The target is 14-3-3 protein gamma from jawed vertebrates, an adaptor that recognizes phosphorylated segments of other proteins. The site is a long groove lined by helices, with a cluster of basic residues on one side, a hydrophobic wall on the other and several aspartates along the rim.

Target sequence: MVDREQLVQKARLAEQAERYDDMAAAMKNVTELNEPLSNEERNLLSVAYKNVVGARRSSWRVISSIEQKTSADGNEKKIEMVRAYREKIEKELEAVCQDVLSLLDNYLIKNCSETQIESKVFYLKMKGDYYRYLAEVATGEKRATVVESSEKAYSEAHEISKEHMQPTHPIRLGLALNYSVFYYEIQNAPEQACHLAKTAFDDAIAELDTLNEDSYKDSTLIMQLLRDNLTLWTSDQQDDDGGEGNN

Starting binder sequence: MSLNERLFRLFREIRRLLRELREAQRAGDRRRANRVRRELRRVFREFHWHLDQYFTWEDFLEFIRYVRRHQ

Predicted starting complex, target first:
Amino acid sequence: MVDREQLVQKARLAEQAERYDDMAAAMKNVTELNEPLSNEERNLLSVAYKNVVGARRSSWRVISSIEQKTSADGNEKKIEMVRAYREKIEKELEAVCQDVLSLLDNYLIKNCSETQIESKVFYLKMKGDYYRYLAEVATGEKRATVVESSEKAYSEAHEISKEHMQPTHPIRLGLALNYSVFYYEIQNAPEQACHLAKTAFDDAIAELDTLNEDSYKDSTLIMQLLRDNLTLWTSDQQDDDGGEGNN
Amino acid sequence: MSLNERLFRLFREIRRLLRELREAQRAGDRRRANRVRRELRRVFREFHWHLDQYFTWEDFLEFIRYVRRHQ
Repeated sequence: MVDREQLVQKARLAEQAERYDDMAAAMKNVTELNEPLSNEERNLLSVAYKNVVGARRSSWRVISSIEQKTSADGNEKKIEMVRAYREKIEKELEAVCQDVLSLLDNYLIKNCSETQIESKVFYLKMKGDYYRYLAEVATGEKRATVVESSEKAYSEAHEISKEHMQPTHPIRLGLALNYSVFYYEIQNAPEQACHLAKTAFDDAIAELDTLNEDSYKDSTLIMQLLRDNLTLWTSDQQDDDGGEGNN
Repeated sequence: MSLNERLFRLFREIRRLLRELREAQRAGDRRRANRVRRELRRVFREFHWHLDQYFTWEDFLEFIRYVRRHQ
């Protein structure tokens, strides 16, 4: 019924018009045709969902901040309005994440061949990321469930990357970056976050001779990002007692 | 502003704040160091929030190369 090329053209028009919800819907439909994505189609899908999820996450942060301030005011009508709007935004965010997770599970990860190690690692990382976004807005047992799913996806990507990629590989390093952020921001586990980031950095340093000329500068920049995180995170652990004092 | 441009601005801000943190620590200025750490946490969270929106490794690597070209 639906022409693939018409869907791709709709996505191109939606991008030009900055209508990213329409763009994502069109590229979701393309992906669901269950045929490999071209590089252009993959880029269109990527642009669409990065804008859609980003807008919802940003809106959620704004309204949650207002909700915290408003909860002290005693104005029951305003408190309820702000809460209801936050819940509306949460439902939209959850729907976007579920769309992406469904595409990852049913098409993108599922259709990776044995030779597409890099794609599989990235899609598993993305699965970890989108469960992490769900964890950012979830509470109670729902949060525990999506945190567990996030960790499982990151862990699987991590194991595959360690088995099949050199420690200097940009994709392996990028995964370590996001996985360490998961430990720090979601699990409030700074020791595990530091350990993962330091191990990835040190393993890459020990094997700098495995860098090829094409990826050399990419890998060292990602290593710099890992080191930047370590610098902040270790400073927090060492200076927390001192930060409560004078001068 | 494109995602790459936004990410690059945040990357440069992180580098500036890390330098300022090191300077505050060397000066023994704990009040300034604490202020810089709070701002670093905010900017790092914003940077990772934007970076998380890349869907493929090609997009992520394109950002990395963008940073290299504009440093």

The binder is a 71-residue minibinder of three helices. Helix 1 lies along the target from Leu221 to Ser235, helix 2 runs from target Asp239 toward Arg61 and Arg132, and a short loop leads into helix 3, which sits against target Phe122, Ile171 and Ile222. All structures and binding outcomes here are computed rather than measured. Each mutant carries one substitution and is compared with the incumbent, the best design so far.

Once phenylalanine 60 is changed to leucine, the predicted interaction with the target is undermined. Binder Phe60, in helix 3, rests against target Gly174 and Ile222. The mutant cannot be placed reliably, but glycine leaves a hollow on a helix surface, which an aromatic ring may fill better than the smaller leucine.

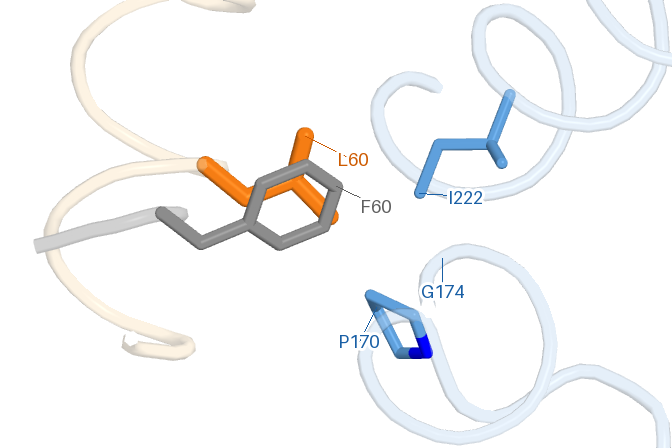
Phenylalanine 60 to leucine, with the old side chain gray, the new one orange, and target Pro170, Gly174 and Ile222 blue. Each close-up shows one of several predicted models, with close polar atoms joined by dashes; only those that persist from model to model count as bonds in the text.

For arginine 65 to tyrosine, the prediction is weaker binding than the incumbent's. Binder Arg65 reaches from helix 3 to form a salt bridge with target Asp218. The tyrosine's position is uncertain, but a neutral ring cannot supply that charge pairing, which likely explains the loss.

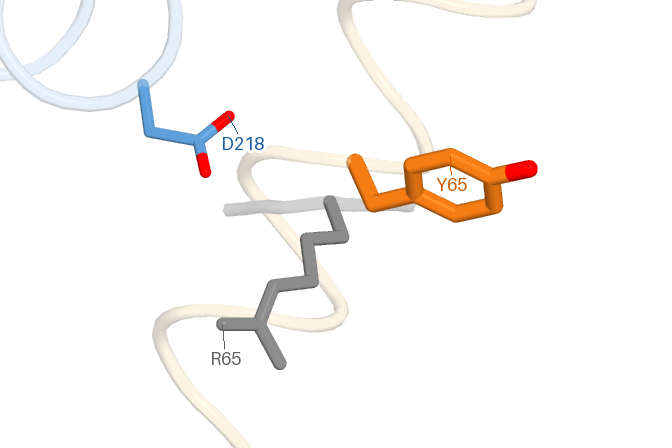
Arginine 65 to tyrosine, with target Asp218.

Tryptophan 57 to glutamine is predicted to impair binding. Binder Trp57, in helix 3, lies against target Phe122, Lys125 and Ile171 and hydrogen-bonds to the backbone of Glu118. No dependable structure emerges for the mutant. Glutamine can also donate a hydrogen bond, so the indole's broad nonpolar face is presumably what is missed.

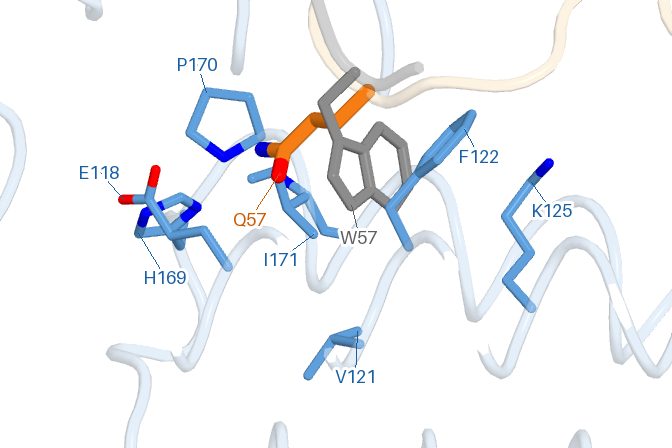
Tryptophan 57 to glutamine, with the mutant laid onto the earlier design's pose among target residues including Glu118, Phe122, Lys125 and Ile171.

If threonine 56 is changed to glutamate, binding is expected to go down. This binder loop residue only grazes target Arg42 and Phe122. An acid near an arginine might look attractive, but the mutant's placement is unresolved, and the contacts do not explain the decline.

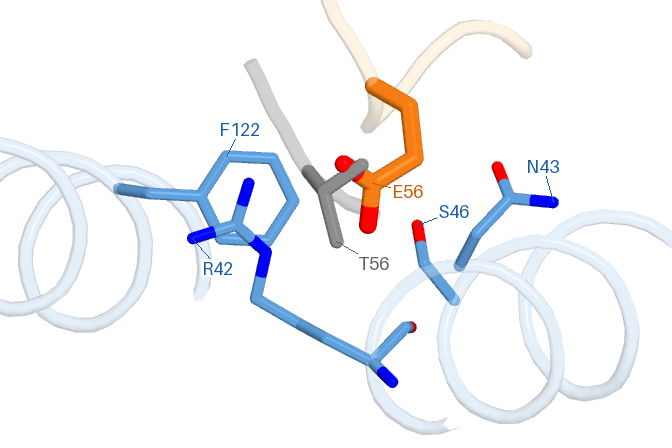
Threonine 56 to glutamate, with target Arg42, Asn43, Ser46 and Phe122.

The aspartate 59 to phenylalanine mutant is expected to bind less avidly than the incumbent. Binder Asp59, in helix 3, makes only glancing contact with target Ser46. A bulky hydrophobic ring may suit this polar edge poorly, though there is no trustworthy pose to confirm it.

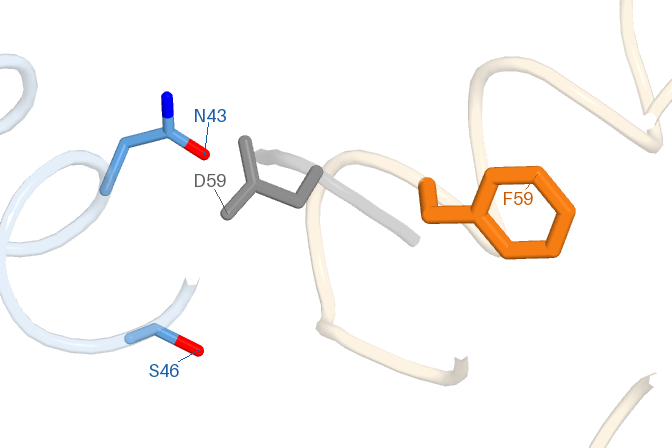
Aspartate 59 to phenylalanine, with target Asn43 and Ser46.

Once arginine 31 is changed to histidine, the predicted interaction stays about as strong as the incumbent's. Binder Arg31, in helix 2, has no lasting contact with the target, so there is probably little to lose. The mutant's pose is uncertain, and the starting design remains the incumbent.

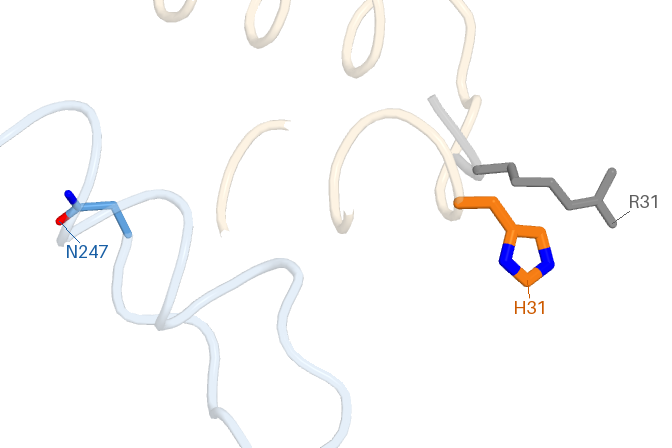
Arginine 31 to histidine, with target Asn247.

For aspartate 59 to glutamine, the prediction is greatly improved binding, and this mutant becomes the incumbent. Where aspartate brushed target Ser46, glutamine holds no steady contact. The binder shifts, however, and its Arg68 gains a hydrogen bond to the backbone of target Lys217. Removing the charge cannot be the whole explanation, since phenylalanine removes it too. A side chain that is both neutral and polar may let the binder settle better.

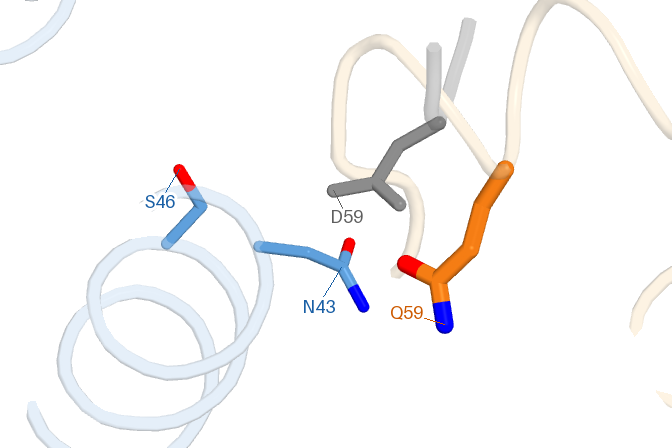
Aspartate 59 to glutamine, with target Asn43 and Ser46.

Arginine 68 to lysine is predicted to impair binding severely. From helix 3, binder Arg68 forms a salt bridge with target Asp218, leans on Lys217 and hydrogen-bonds to that residue's backbone. Lysine keeps the charge, yet the mutant has no well-defined pose. The likely lesson is that arginine's reach and forked guanidinium group serve neighboring partners in a way a single amine cannot.

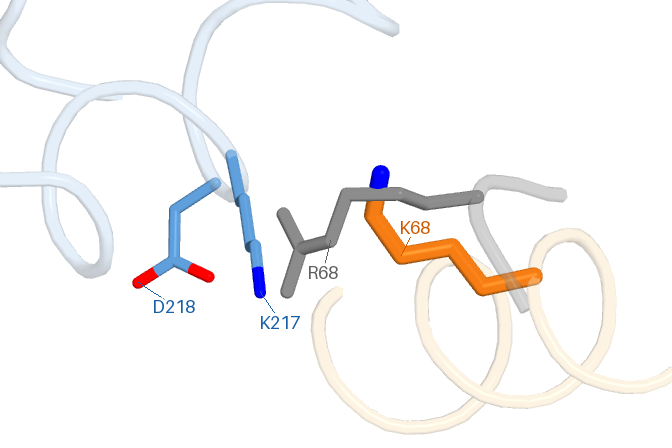
Arginine 68 to lysine, with target Lys217 and Asp218.

If arginine 15 is changed to glutamine, binding is expected to go up, and the substitution is carried forward. In helix 1, binder Arg15 lies against target Gln224 and forms a salt bridge with Asp228. Glutamine hydrogen-bonds to both. A shorter amide may simply fit this spacing better, enough to outweigh the lost charge pair.

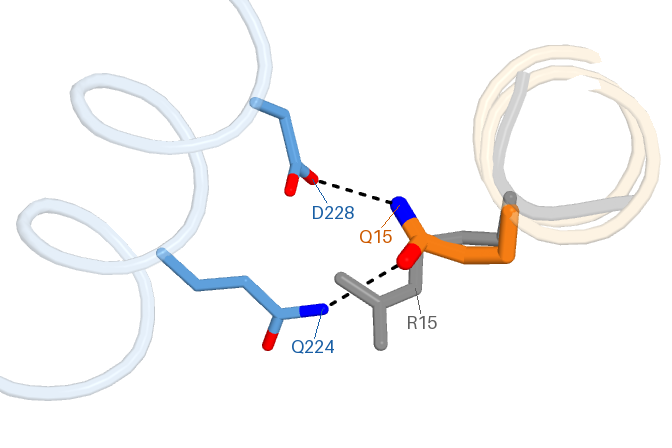
Arginine 15 to glutamine, with target Gln224 and Asp228.

The tyrosine 54 to valine mutant is expected to bind far less avidly than the incumbent. Binder Tyr54, in the loop, only skims target Lys50 and Ser58, and valine still skims Lys50, so direct contacts explain little. Its neighbors rearrange: binder Gln53 loses its hydrogen bond and packing with target Gly54, while binder Thr56 moves from target Ser46 to Asn43. Valine, branched close to the backbone, may favor a less suitable loop shape.

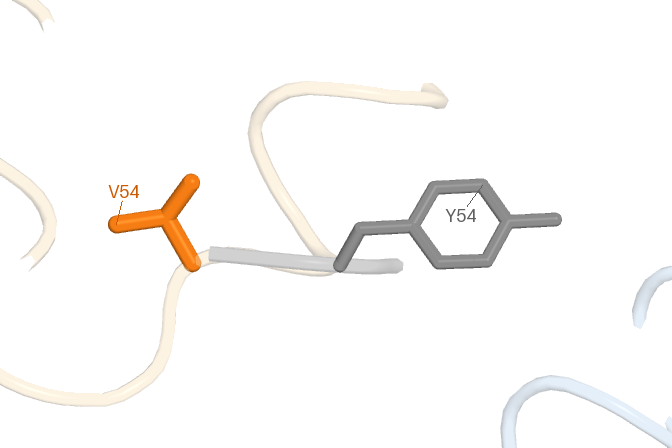
Tyrosine 54 to valine, with the old binder laid onto the new pose and no target residue near enough to draw.

Once glutamate 46 is changed to aspartate, predicted binding is essentially preserved, and the incumbent stays. Binder Glu46, in helix 2, forms a salt bridge with target Arg61 that the shorter aspartate does not maintain. That bridge apparently contributes little, as is common for charge pairs open to water.

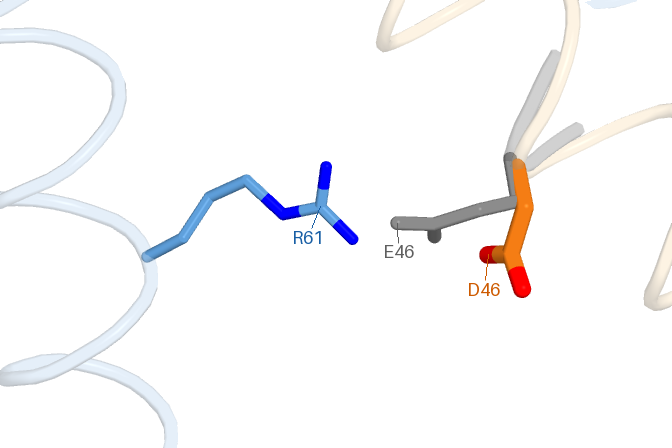
Glutamate 46 to aspartate, with target Arg61.

For arginine 65 to asparagine, the prediction is much weaker binding. The salt bridge to target Asp218 disappears, and asparagine finds no regular partner. Along helix 3, binder Trp57, Phe60 and Ile64 also lose packing with target Gly174, Leu225 and Ile222, respectively. Together with the tyrosine mutant, this suggests that a long, positive side chain here keeps the whole helix seated.

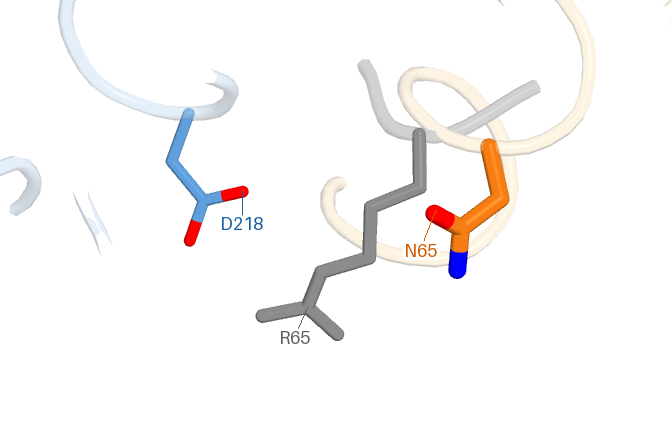
Arginine 65 to asparagine, with target Asp218.

Asparagine 34 to aspartate is predicted to make little difference to binding and is not kept. Binder Asn34, in helix 2, just brushes target Asp239 and Gly243, and aspartate makes no persistent contact. The position seems too peripheral for the added charge to matter.

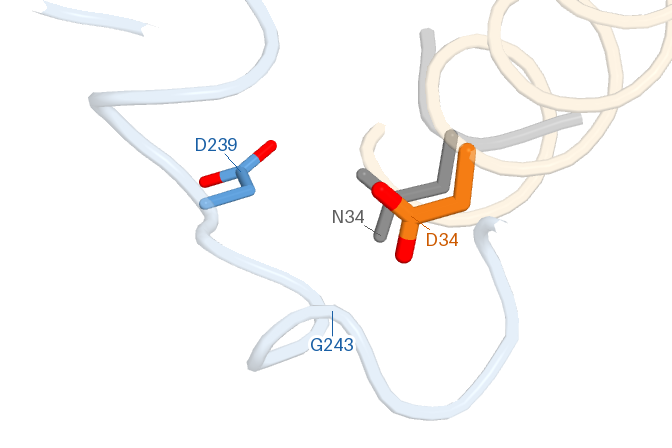
Asparagine 34 to aspartate, with target Asp239 and Gly243.

If tryptophan 49 is changed to glutamine, binding is expected to drop. Binder Trp49, in helix 2, lies against target Arg61, which glutamine hardly reaches. That arginine also exchanges its salt bridge with binder Glu46 for a hydrogen bond with binder Gln53. Since the bridge appears dispensable in the aspartate 46 mutant, the likelier cost is the loss of an aromatic surface against arginine.

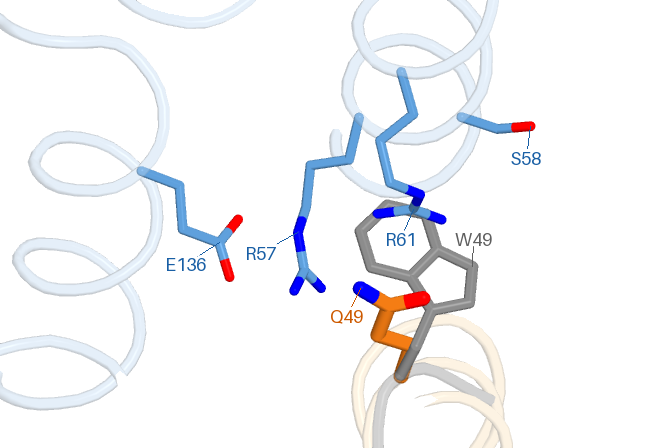
Tryptophan 49 to glutamine, with target Arg57, Ser58, Arg61 and Glu136.

The arginine 41 to asparagine mutant is expected to bind far less avidly than the incumbent. Binder Arg41, in helix 2, presses against target Leu232 and Asp236 and forms a salt bridge with the latter. Asparagine still touches Leu232 but offers Asp236 only a hydrogen bond, and binder Arg37 loses its hydrogen bond to target Ser235. This acidic stretch appears to reward a full positive charge.

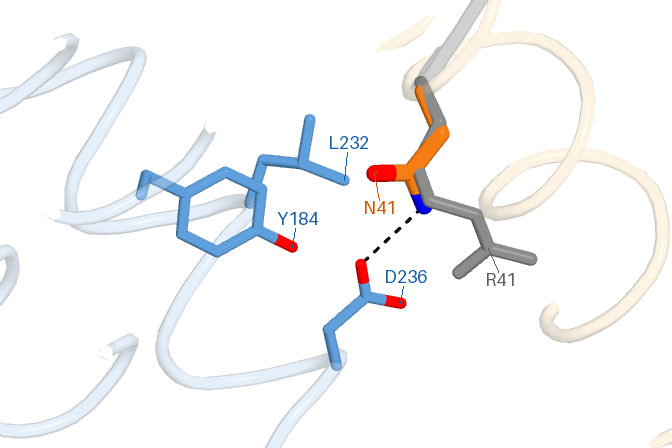
Arginine 41 to asparagine, with target Tyr184, Leu232 and Asp236.

Once phenylalanine 55 is changed to alanine, the predicted interaction is greatly strengthened, giving a new incumbent. Just before the substitution, this binder loop residue contributes only a backbone hydrogen bond to target Lys50. Alanine makes a backbone hydrogen bond to target Ser46 and nestles against Ser46, Val47 and Lys50. Binder Thr56 and Glu58 now engage target Asn43, and binder Trp57 regains packing with target Lys125, although binder Gln53 lets go of target Gly54. Removing the ring plausibly allows the loop to sit closer to the target helix.

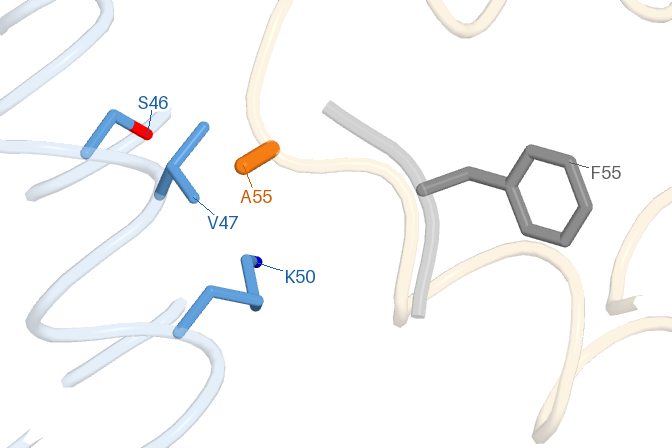
Phenylalanine 55 to alanine, with the old binder laid onto the new pose beside target Ser46, Val47 and Lys50.

For aspartate 52 to isoleucine, the prediction is sharply weakened binding. Binder Asp52, in helix 2, forms salt bridges with target Arg57 and Arg132 and a hydrogen bond with Tyr133, despite the like charge of nearby Asp129. Isoleucine retains backbone hydrogen bonding and lies against Arg132 and Tyr133, but cannot pair with either charge. New contacts elsewhere, including binder His48 with target Glu185, do not compensate. This basic pocket probably needs an anion, with the carboxylate acting much as a phosphate would.

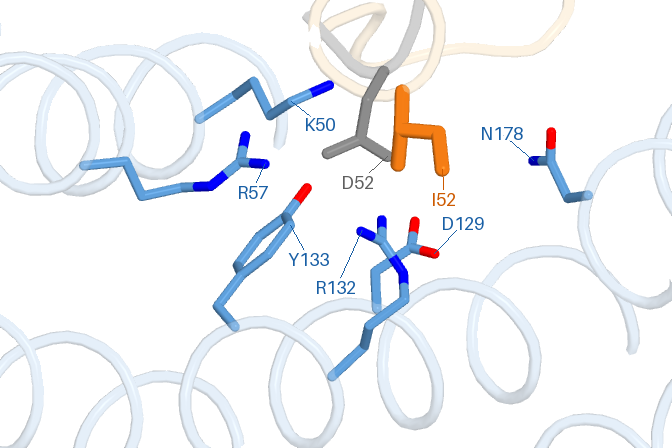
Aspartate 52 to isoleucine, with target Lys50, Arg57, Asp129, Arg132, Tyr133 and Asn178.

Phenylalanine 44 to glutamine is predicted to leave binding about the same, so the incumbent stands. Binder Phe44, in helix 2, covers target Asp228, Asn229 and Leu232. Glutamine keeps the packing against Asn229 and hydrogen-bonds to it and to target Trp233. On this mixed surface, polar bonds seem to offset the lost hydrophobic contact.

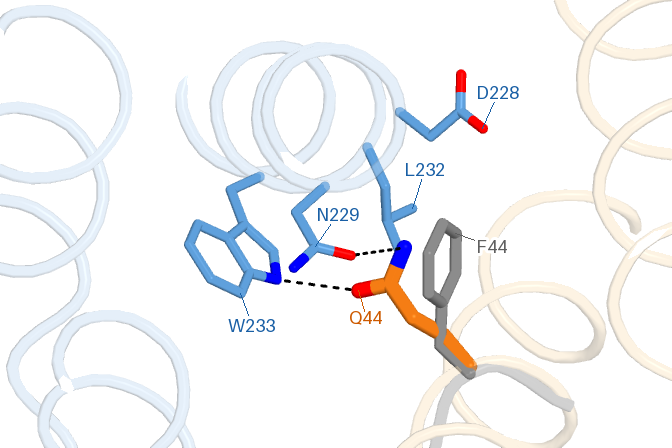
Phenylalanine 44 to glutamine, with target Asp228, Asn229, Leu232 and Trp233.

The best design of the series combines aspartate 59 to glutamine, arginine 15 to glutamine and phenylalanine 55 to alanine. It is predicted to bind far better than the start, and its interface is modelled with confidence.

Final binder sequence: MSLNERLFRLFREIQRLLRELREAQRAGDRRRANRVRRELRRVFREFHWHLDQYATWEQFLEFIRYVRRHQ

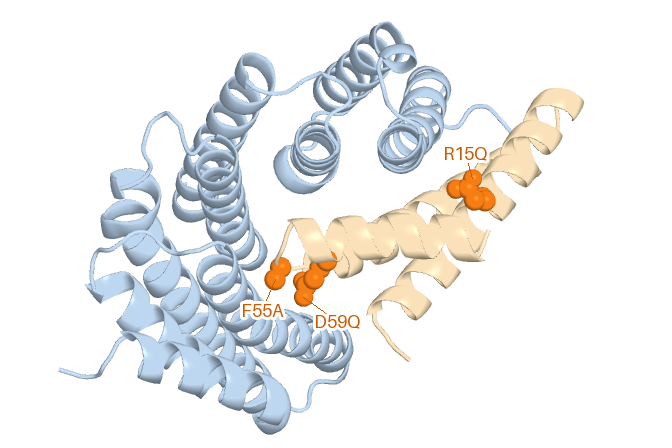
The whole final complex, with the target pale blue, the binder pale orange and the side chains that differ from the start as orange spheres.

For this target, the predictions favor a binder anchored by matched charges: aspartate at position 52 for the target's Arg57 and Arg132, arginine at 41 for its Asp236, and arginines at 65 and 68 for its Asp218. They also favor large aromatic side chains, with tryptophan at 57 against target Phe122 and Ile171, phenylalanine at 60 against target Gly174 and Ile222, and tryptophan at 49 against target Arg61. The binder's loop does best with tyrosine at 54, a small alanine at 55 and threonine at 56, while neutral, polar glutamine suits positions 15 and 59. Positions 31, 34, 44 and 46 each tolerate the one alternative tried.

The same predictions argue against neutralizing the charged anchors, treating lysine as equivalent to arginine at 68, or shrinking the aromatics at 49, 54, 57 and 60. They likewise disfavor glutamate at 56 and a bulky ring at 55 or 59.